# Mutations at the interface of a minibinder and a sugar O-acetyltransferase

The binding site on the sugar O-acetyltransferase from Cupriavidus taiwanensis posed a problem of mixed chemistry. Nonpolar side chains lay among arginines and a lysine, spread over helix, strands and loops. Covering such a surface releases water favorably, but any charge or backbone group buried along the way needs a new partner.

Target sequence: MRVLRRAFPGIAKRVSIAAPIHIDQRGNLSIGSESFLNTDCVILNGAQVSIGANVLVGPGVVFAADGHHIDPLERAADPSAKSKPITIEDNVWIGARAVICPGVTIGANSVIGAGSIVTRDVPPGVLAAGNPCVVKRSVSANQENWTGADGLKRAA

Starting 64-residue minibinder: MILNHTLEQLSDDRVRVRIELVDDNGNTESETVEVDGMSPDDDLVIVFDDDDDDDDVVVKPRRV

A model of the two together, with the target as the first chain:
């Protein structure tokens, strides 16, 4: 077994990675087939980070499954990491330098704009962007909604 | 840990690619392949192929 396959048993076949990338620990990582991670990604996987199939991850994306208590007294009393899983569903495109916060699910077929700070779940089939990341519009294919060149489709 | 690679030019169009896993203490696990028709300036993609043959590394130019 190759060194890389042994180190990352949760990475499926035909996954492509442009080094360098940072991965905090060997466990708590799965990547579905045909997915691509661009250079300088950071995976803070104190809890499970699950990336689906056919996902495109831009350079410098941070998967931050770890956090700490916001309250300073609680943090002083319990400085340990407060980890929540991250889930990226199939066919998602994450733009360069986006940050995915703890506990976030990004629904299938969605696009995350470059530089976005994703603090809440993103529904499937949308473009979302910004800081904080918010839904901008649907990304559904327009071919079924476009009838301008063929009057026959207007009758349907 | 850091997944990284280094390139060494062997001849005009042949490079050695060393793929490394480096932990926080500097301990390294690595694998080396030699590739024809490639420049040290080319971007690399590490592809996880399982059990097709013994070639675990595919080197591709990156456009993104």
């Amino acid at each position: 077994m190759r060194v890389l396959r042994r180190a990352f048993p949760g990475i499926a076949k035909r996954v492509s990675i442009a080094a360098p990338i940072h991965i905090d620990q060997r466990g708590n990582l799965s990547i579905g087939s045909e997915s691509f991670l661009n250079t300088d990604c950071v995976i803070l996987n104190g809890a499970q980070v699950s990336i689906g199939a056919n996902v495109l991850v831009g350079p410098g994306v941070v998967f931050a499954a770890d956090g700490h208590h916001i309250d300073p007294l609680e943090r002083a009393a319990d400085p340990s990491a407060k980890s929540k899983p991250i889930t990226i569903e199939d066919n998602v495109w994450i733009g360069a330098r986006a940050v995915i916060c703890p506990g976030v699910t990004i629904g299938a077929n969605s696009v995350i704009g470059a530089g976005s700070i994703v603090t809440r779940d993103v529904p499937p089939g949308v473009l979302a962007a910004g800081n904080p990341c918010v839904v901008k519009r649907s990304v559904s294919a327009n071919q079924e909604n476009w009838t301008g060149a063929d009057g026959l489709k207007r009758a349907a | 840990m850091i997944l990284n690679h280094t390139l060494e030019q062997l001849s005009d169009d042949r490079v050695r690619v060393r793929i490394e896993l480096v932990d926080d203490n500097g301990n390294t696990e690595s694998e080396t392949v030699e590739v024809d028709g490639m420049s040290p300036d080319d971007d690399l993609v590490i592809v996880f192929d399982d059990d097709d043959d013994d070639d675990d590394v595919v080197v591709k130019p990156r456009r993104v």

All structures and binding effects described here were predicted by computation, and none was measured in the laboratory. Each variant was made from, and compared with, the best design up to that point, called the parent.

## The binder's first strands

With I2Q+I19R in place, predicted binding fell, and the parent was retained. The binder's Ile2 had only grazed target Pro20, Ile21 and His22, whereas its Ile19 had rested on target Leu4. The variant could not be placed reliably. An arginine would plausibly suit that leucine poorly, particularly on a basic surface, but the mutations were not separated.

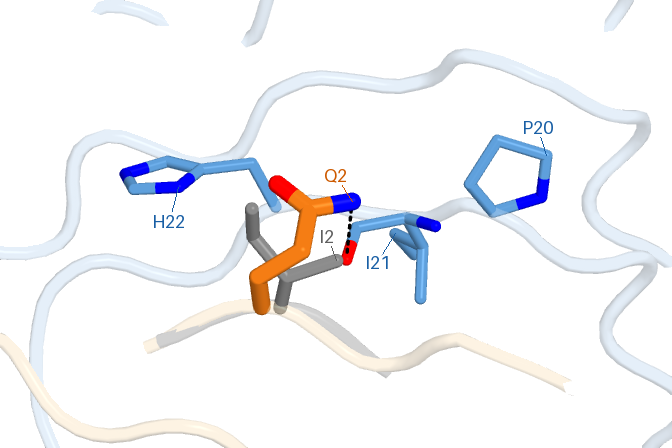
I2Q beside target Pro20, Ile21 and His22, with the old side chain in gray, the new one in orange and target residues in blue. These views use one predicted model apiece and draw its polar contacts as dashes; the text goes by what most predictions agree on, which may be fewer bonds.

The E29Q+D54N+D56I variant looked like neither a better nor a worse binder than the parent in the prediction, and was set aside. At binder position 29, glutamine kept the contact with target Val3 and replaced a salt bridge to target Arg26 with a hydrogen bond. In the binder's acidic loop, Asn54 brushed target Met1 and Ile56 packed against it, where both aspartates had skimmed target Arg2. These charges appeared collectively replaceable.

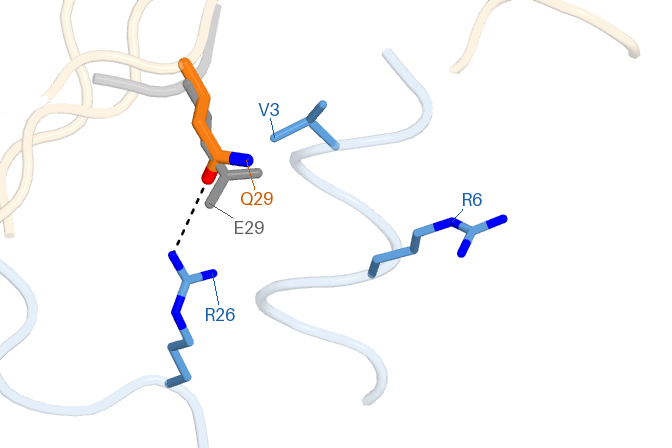
E29Q with target Val3, Arg6 and Arg26.

For L3E+L21V+E31Y, predicted binding went down, so the parent stayed. The binder's Leu3 had nestled against target Leu4, Ile17 and Ile21, its Leu21 against target Leu4 and Phe8, and its Glu31 had lain near target Arg2 and Val3. No dependable complex emerged. Placing a carboxylate among nonpolar groups and shortening a second leucine could both have contributed.

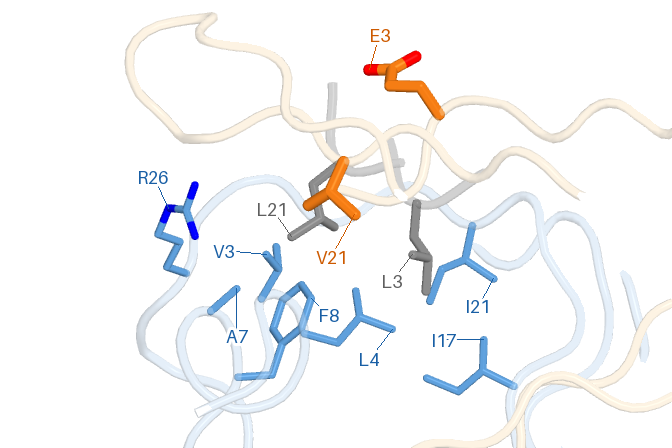
L3E+L21V laid onto the parent's pose, with target residues including Leu4, Phe8, Ile17 and Ile21.

## The paired strand edges

The computed outcome of D42P+F48A was no real change in binding, and the pair was not kept. Binder position 42 made no lasting contact in either form. The binder's Phe48 had packed against target Leu4, Arg5, Ile11 and Ile17; alanine gave this up but preserved the backbone hydrogen bonds to target Arg14 and Val15. Those bonds, with a new salt bridge from binder Asp51 to target Lys13, may explain why the ring could be spared.

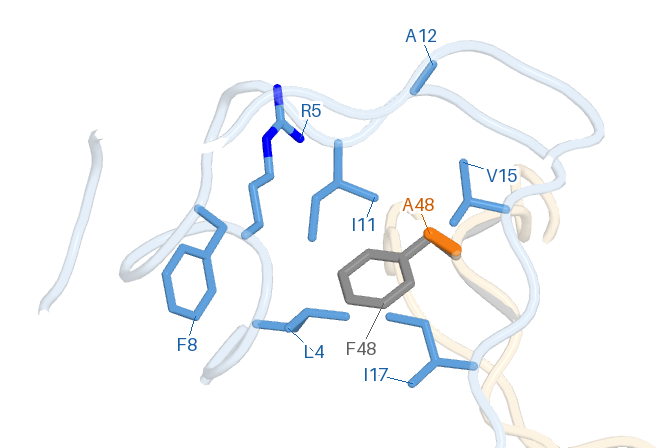
F48A among target residues including Leu4, Arg5, Ile11 and Ile17.

With M1A+I2E in place, modelled binding stayed level, leaving the parent unchanged. The binder's Met1 had lain against target Phe8, Gln25 and Arg26. Alanine lost that packing, but kept the backbone pairing with target Ile23 and added a hydrogen bond to target His22. Binder Glu2 remained as peripheral as the isoleucine. Here too, the main chain seemed to matter more than a large side chain.

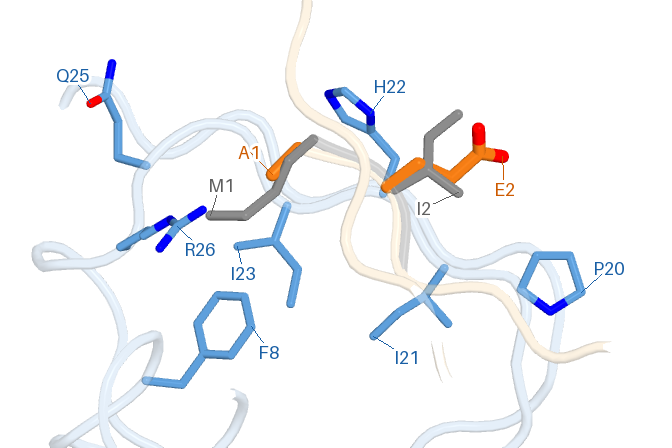
M1A+I2E with target residues including Phe8, His22, Ile23 and Arg26.

The L21R+E31K+D50T variant was predicted to be a worse binder than the parent and was discarded. Its binding geometry was uncertain. It put arginine where binder Leu21 had met target Leu4 and Phe8, reversed a charge near target Arg2, and removed the aspartate lying against target Lys13. All three mutations made the binder less negative, probably a poor match for this basic site.

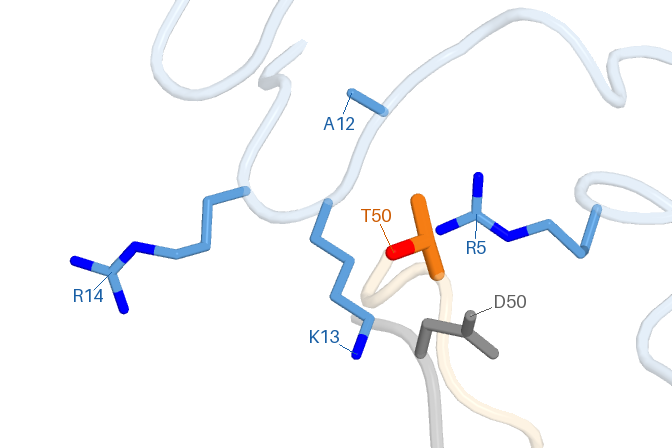
D50T laid onto the parent's pose, near target Arg5, Ala12, Lys13 and Arg14.

## The acidic loop and the nonpolar patch

For D54P+D56G+V64I, predicted binding went up, and this variant became the parent. Both binder aspartates had been marginal neighbors of target Arg2. Pro54 made no persistent contact, Gly56 lightly touched target Met1, Arg2 and Arg5, and the binder's terminal Ile64 newly reached target Phe36. Binder Glu31 also gained a hydrogen bond to the backbone of target Leu4. Proline restricts a backbone while glycine permits unusual turns, so a reshaped loop may have helped, as may the added nonpolar contact.

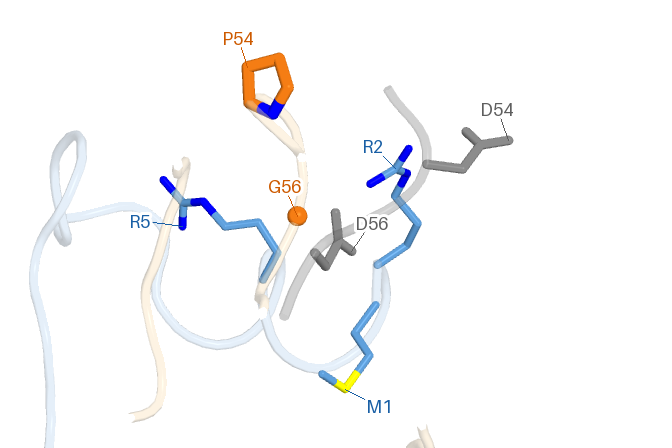
D54P+D56G near target Met1, Arg2 and Arg5, with the old binder laid onto the new pose.

The predicted outcome of L3H+R62V was a large loss of binding, and neither mutation was carried forward. The binder's Leu3 had packed against target Ile17 and Ile21 while pairing with the Ile21 backbone, and its Arg62 had hydrogen-bonded to target Asn38. The variant found no convincing pose. A polar, flat histidine likely fitted the isoleucines badly, although valine also removed the group that had bonded to the asparagine.

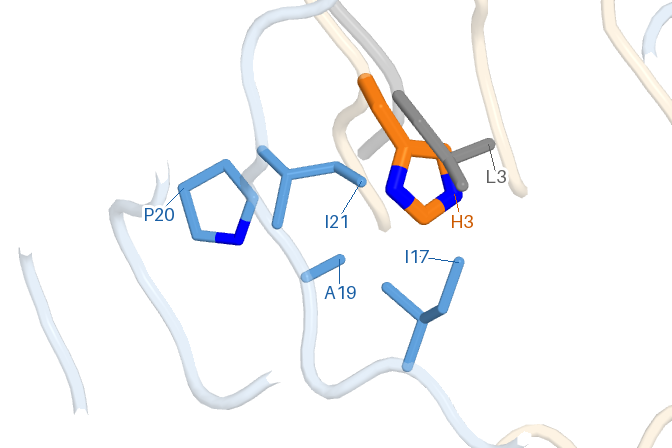
L3H laid onto the parent's pose, with target Ile17, Ala19, Pro20 and Ile21.

With I19V in place, computed binding stayed level, and the parent was kept. Like the isoleucine, binder Val19 packed against target Met1 and Leu4, so the smaller branched side chain apparently sufficed. The distant contact between binder Ile64 and target Phe36 disappeared without evident cost.

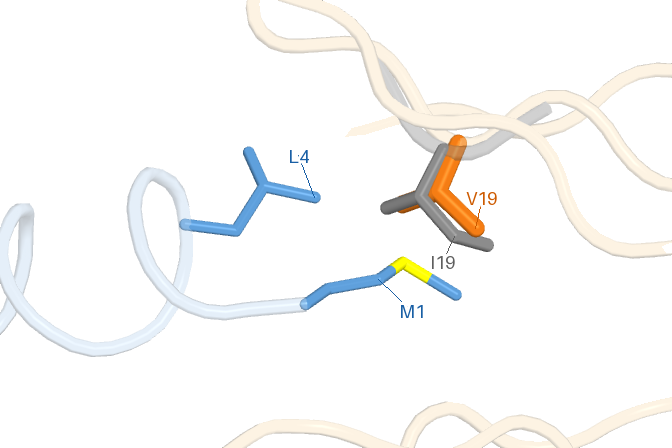
I19V with target Met1 and Leu4.

The L21V+L44I variant looked like a worse binder than the parent in the model and was dropped. Binder Val21 still reached target Phe8 but no longer met target Leu4, while binder position 44 only skirted target Ala18 in either form. A hydrogen bond between binder Asp55 and target Arg2 was also lost. Reduced reach at position 21 was a plausible cause, though it was not isolated.

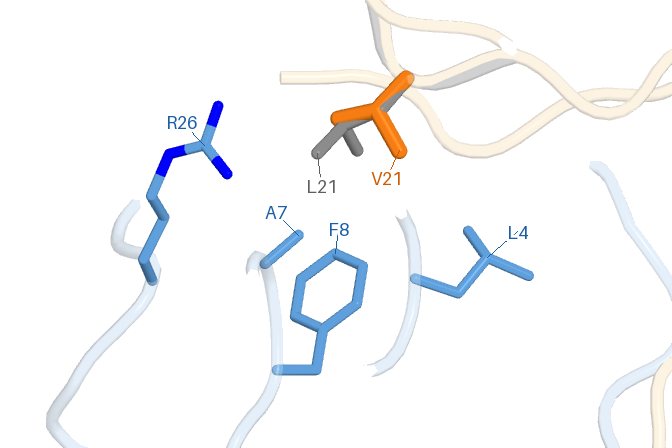
L21V with target Leu4, Ala7, Phe8 and Arg26.

For T28V+D49G, predicted binding went up, and both mutations entered the parent. Binder position 28 stayed clear of the target. The binder's Asp49 had lain against target Arg5 and Lys13, forming a salt bridge with the former; glycine instead made a backbone hydrogen bond to target Arg14. Binder Pro54 gained a hydrogen bond to target Arg5, and binder Phe48 regained contact with target Leu4. Extending the strand pairing may have outweighed an exposed ion pair, although valine could also have stabilized its own strand.

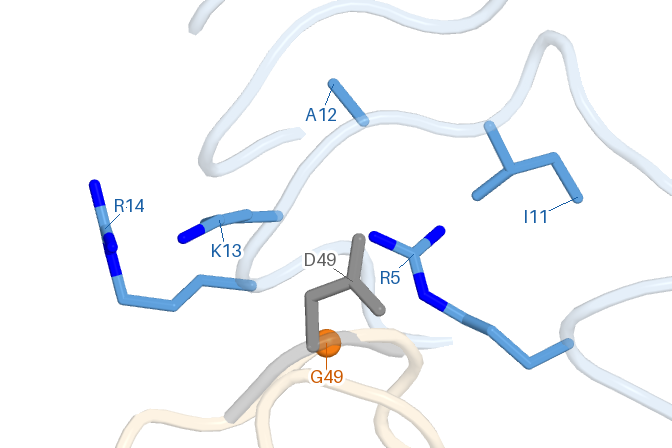
D49G with target Arg5, Ile11, Ala12, Lys13 and Arg14.

The modelled outcome of I2L+L21R+V47A was a large loss of binding, so the parent stood. No trustworthy pose was obtained. Besides a conservative exchange at peripheral binder position 2, the variant shortened Val47, which had rested on target Arg14, and again directed arginine toward target Leu4 and Phe8. Both variants carrying L21R had fared poorly, consistent with a penalty for charge on this nonpolar surface.

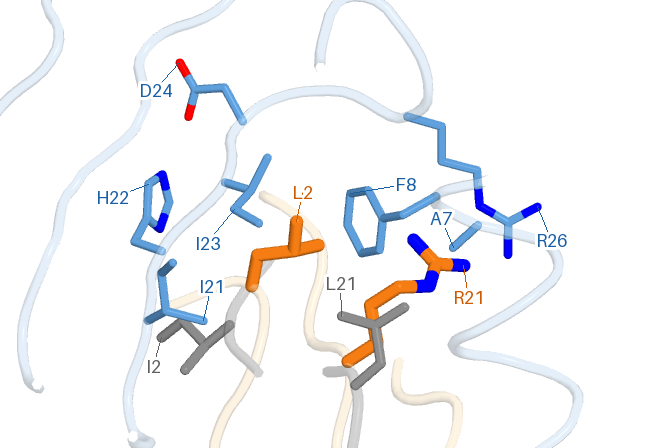
I2L+L21R with target residues including Phe8, Ile21, His22 and Arg26.

## The target's amino terminus and the interface rim

With N4T+D55E in place, predicted binding rose, giving a new parent. Binder Asn4 had packed against target Pro20, whereas threonine only brushed Ala19 and Pro20. Binder Glu55 likewise lay loosely by target Arg2 and Arg5, where the aspartate had packed on Arg2. These lighter contacts did not explain the gain. Elsewhere, however, binder Met1 added packing with target Ile23, and binder Glu31 with target Val3.

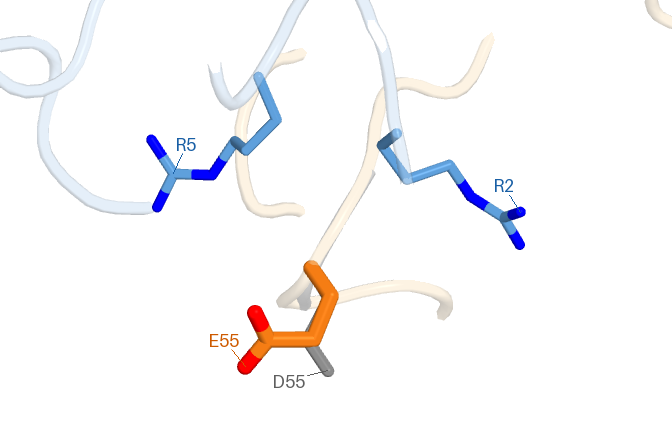
D55E with target Arg2 and Arg5.

The I2T+S30A variant was predicted to bind neither better nor worse than the parent and was not adopted. Binder Thr2 grazed the same target residues as the isoleucine, and binder position 30 had no steady partner. Binder Val57 gained backbone pairing with target Met1, while binder Asp53 lost a salt bridge to target Arg2, changes that may have offset each other.

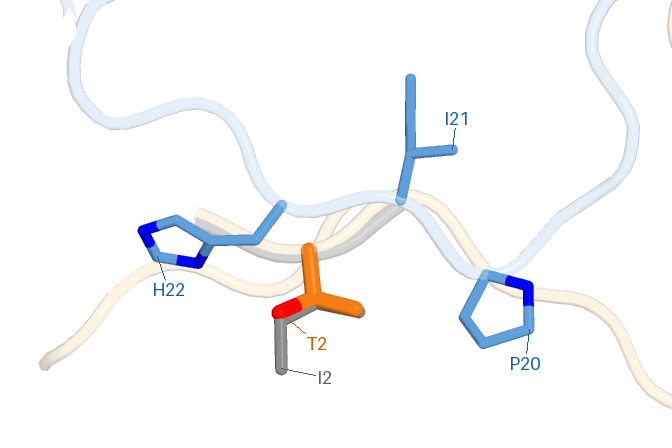
I2T beside target Pro20, Ile21 and His22.

For I19V, now made in this later parent, predicted binding went up, and the mutation was kept. Binder position 19 packed against target Leu4 before and after. The gains lay elsewhere: binder Glu31 formed a salt bridge with target Arg2, and binder Glu55 packed against target Met1 and hydrogen-bonded to its backbone. Since I19V had earlier been neutral, its benefit appeared to depend on the intervening mutations, perhaps by letting the target's terminus settle against the revised loop.

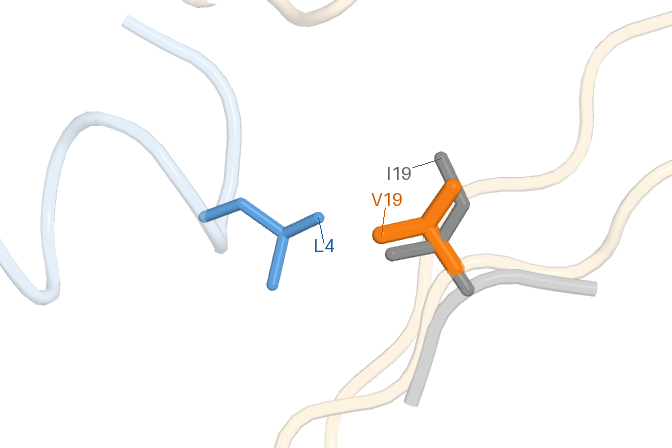
I19V with target Leu4.

The computed outcome of I2T+E55D was a loss of binding, and the parent was retained. Binder position 2 again remained peripheral. Binder Asp55 formed a salt bridge with target Arg2 but lost the glutamate's contacts with target Met1 and its backbone pairing with Arg2, while binder Glu31 lost its own bridge to that arginine. Because I2T had been tolerated in an earlier variant, the shorter acid was the likelier cause.

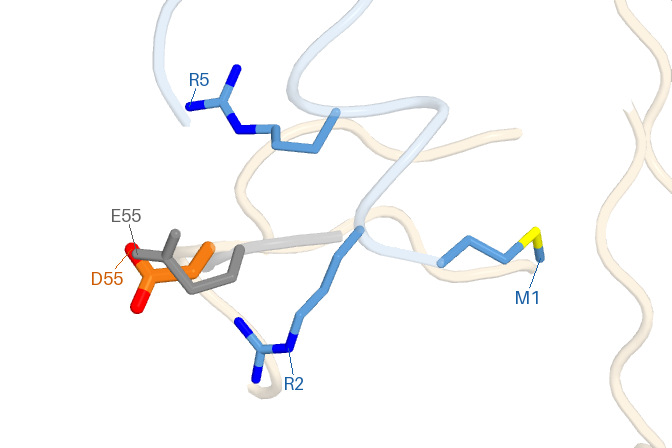
E55D with target Met1, Arg2 and Arg5.

With L3A+S30M+D53N in place, predicted binding fell sharply, and the variant was rejected. Binder Ala3 merely brushed target Pro20, having lost the leucine's packing on Ile17 and Ile21 and its backbone pairing. Binder Ile2 moved against target Leu4, Phe8 and Ile21, and binder Met1 lost several partners, suggesting that the strand had shifted. Binder Met30 found no steady partner, and Asn53 gave up the aspartate's salt bridge to target Arg2, which may have added to the loss.

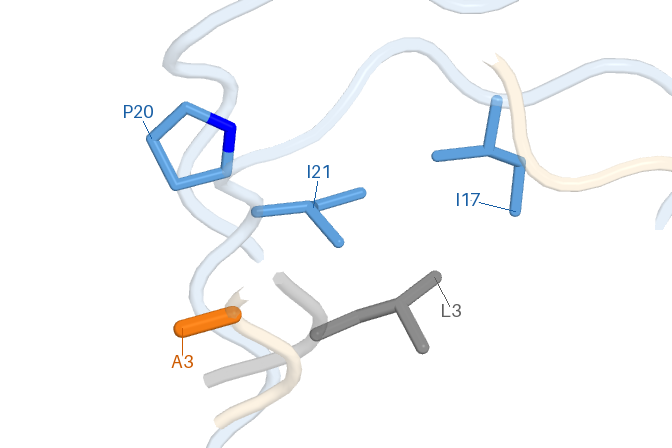
L3A with target Ile17, Pro20 and Ile21.

## The interface as a whole

The best design carried N4T, I19V, T28V, D49G, D54P, D55E, D56G and V64I. It was predicted to bind far better than the starting design, with a confidently modelled interface.

Final sequence: MILTHTLEQLSDDRVRVRVELVDDNGNVESETVEVDGMSPDDDLVIVFGDDDDPEGVVVKPRRI

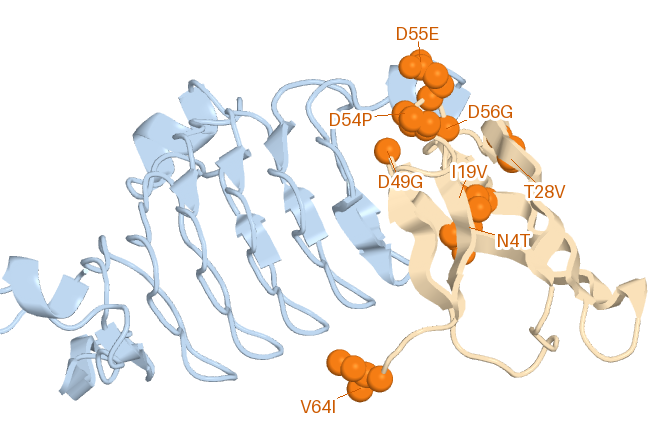
The final complex, with the target in pale blue, the binder in pale orange and side chains that differ from the start as orange spheres.

The predictions favored a binder that paired its backbone with two stretches of the target: binder positions 1 and 3 with target Ile23 and Ile21, and binder positions 46, 48 and 49 with target Ile17, Val15 and Arg14. Among the nonpolar side chains, they favored leucine at binder position 3 against the target isoleucines, leucine at 21 against target Phe8, and valine at 19 against target Leu4. Binder Met1 and Phe48 packed extensively but tolerated alanine in the early variants tested.

Around the target's basic rim, the predictions favored glutamate at binder positions 31 and 55, within a loop region carrying glycine at 49 and 56 and proline at 54. Individual salt bridges could be traded for hydrogen bonds. The changes to avoid were charge at binder positions 3, 19 or 21, histidine at 3, and shortening of either leucine. Each accompanied weaker predicted binding, although always alongside other mutations.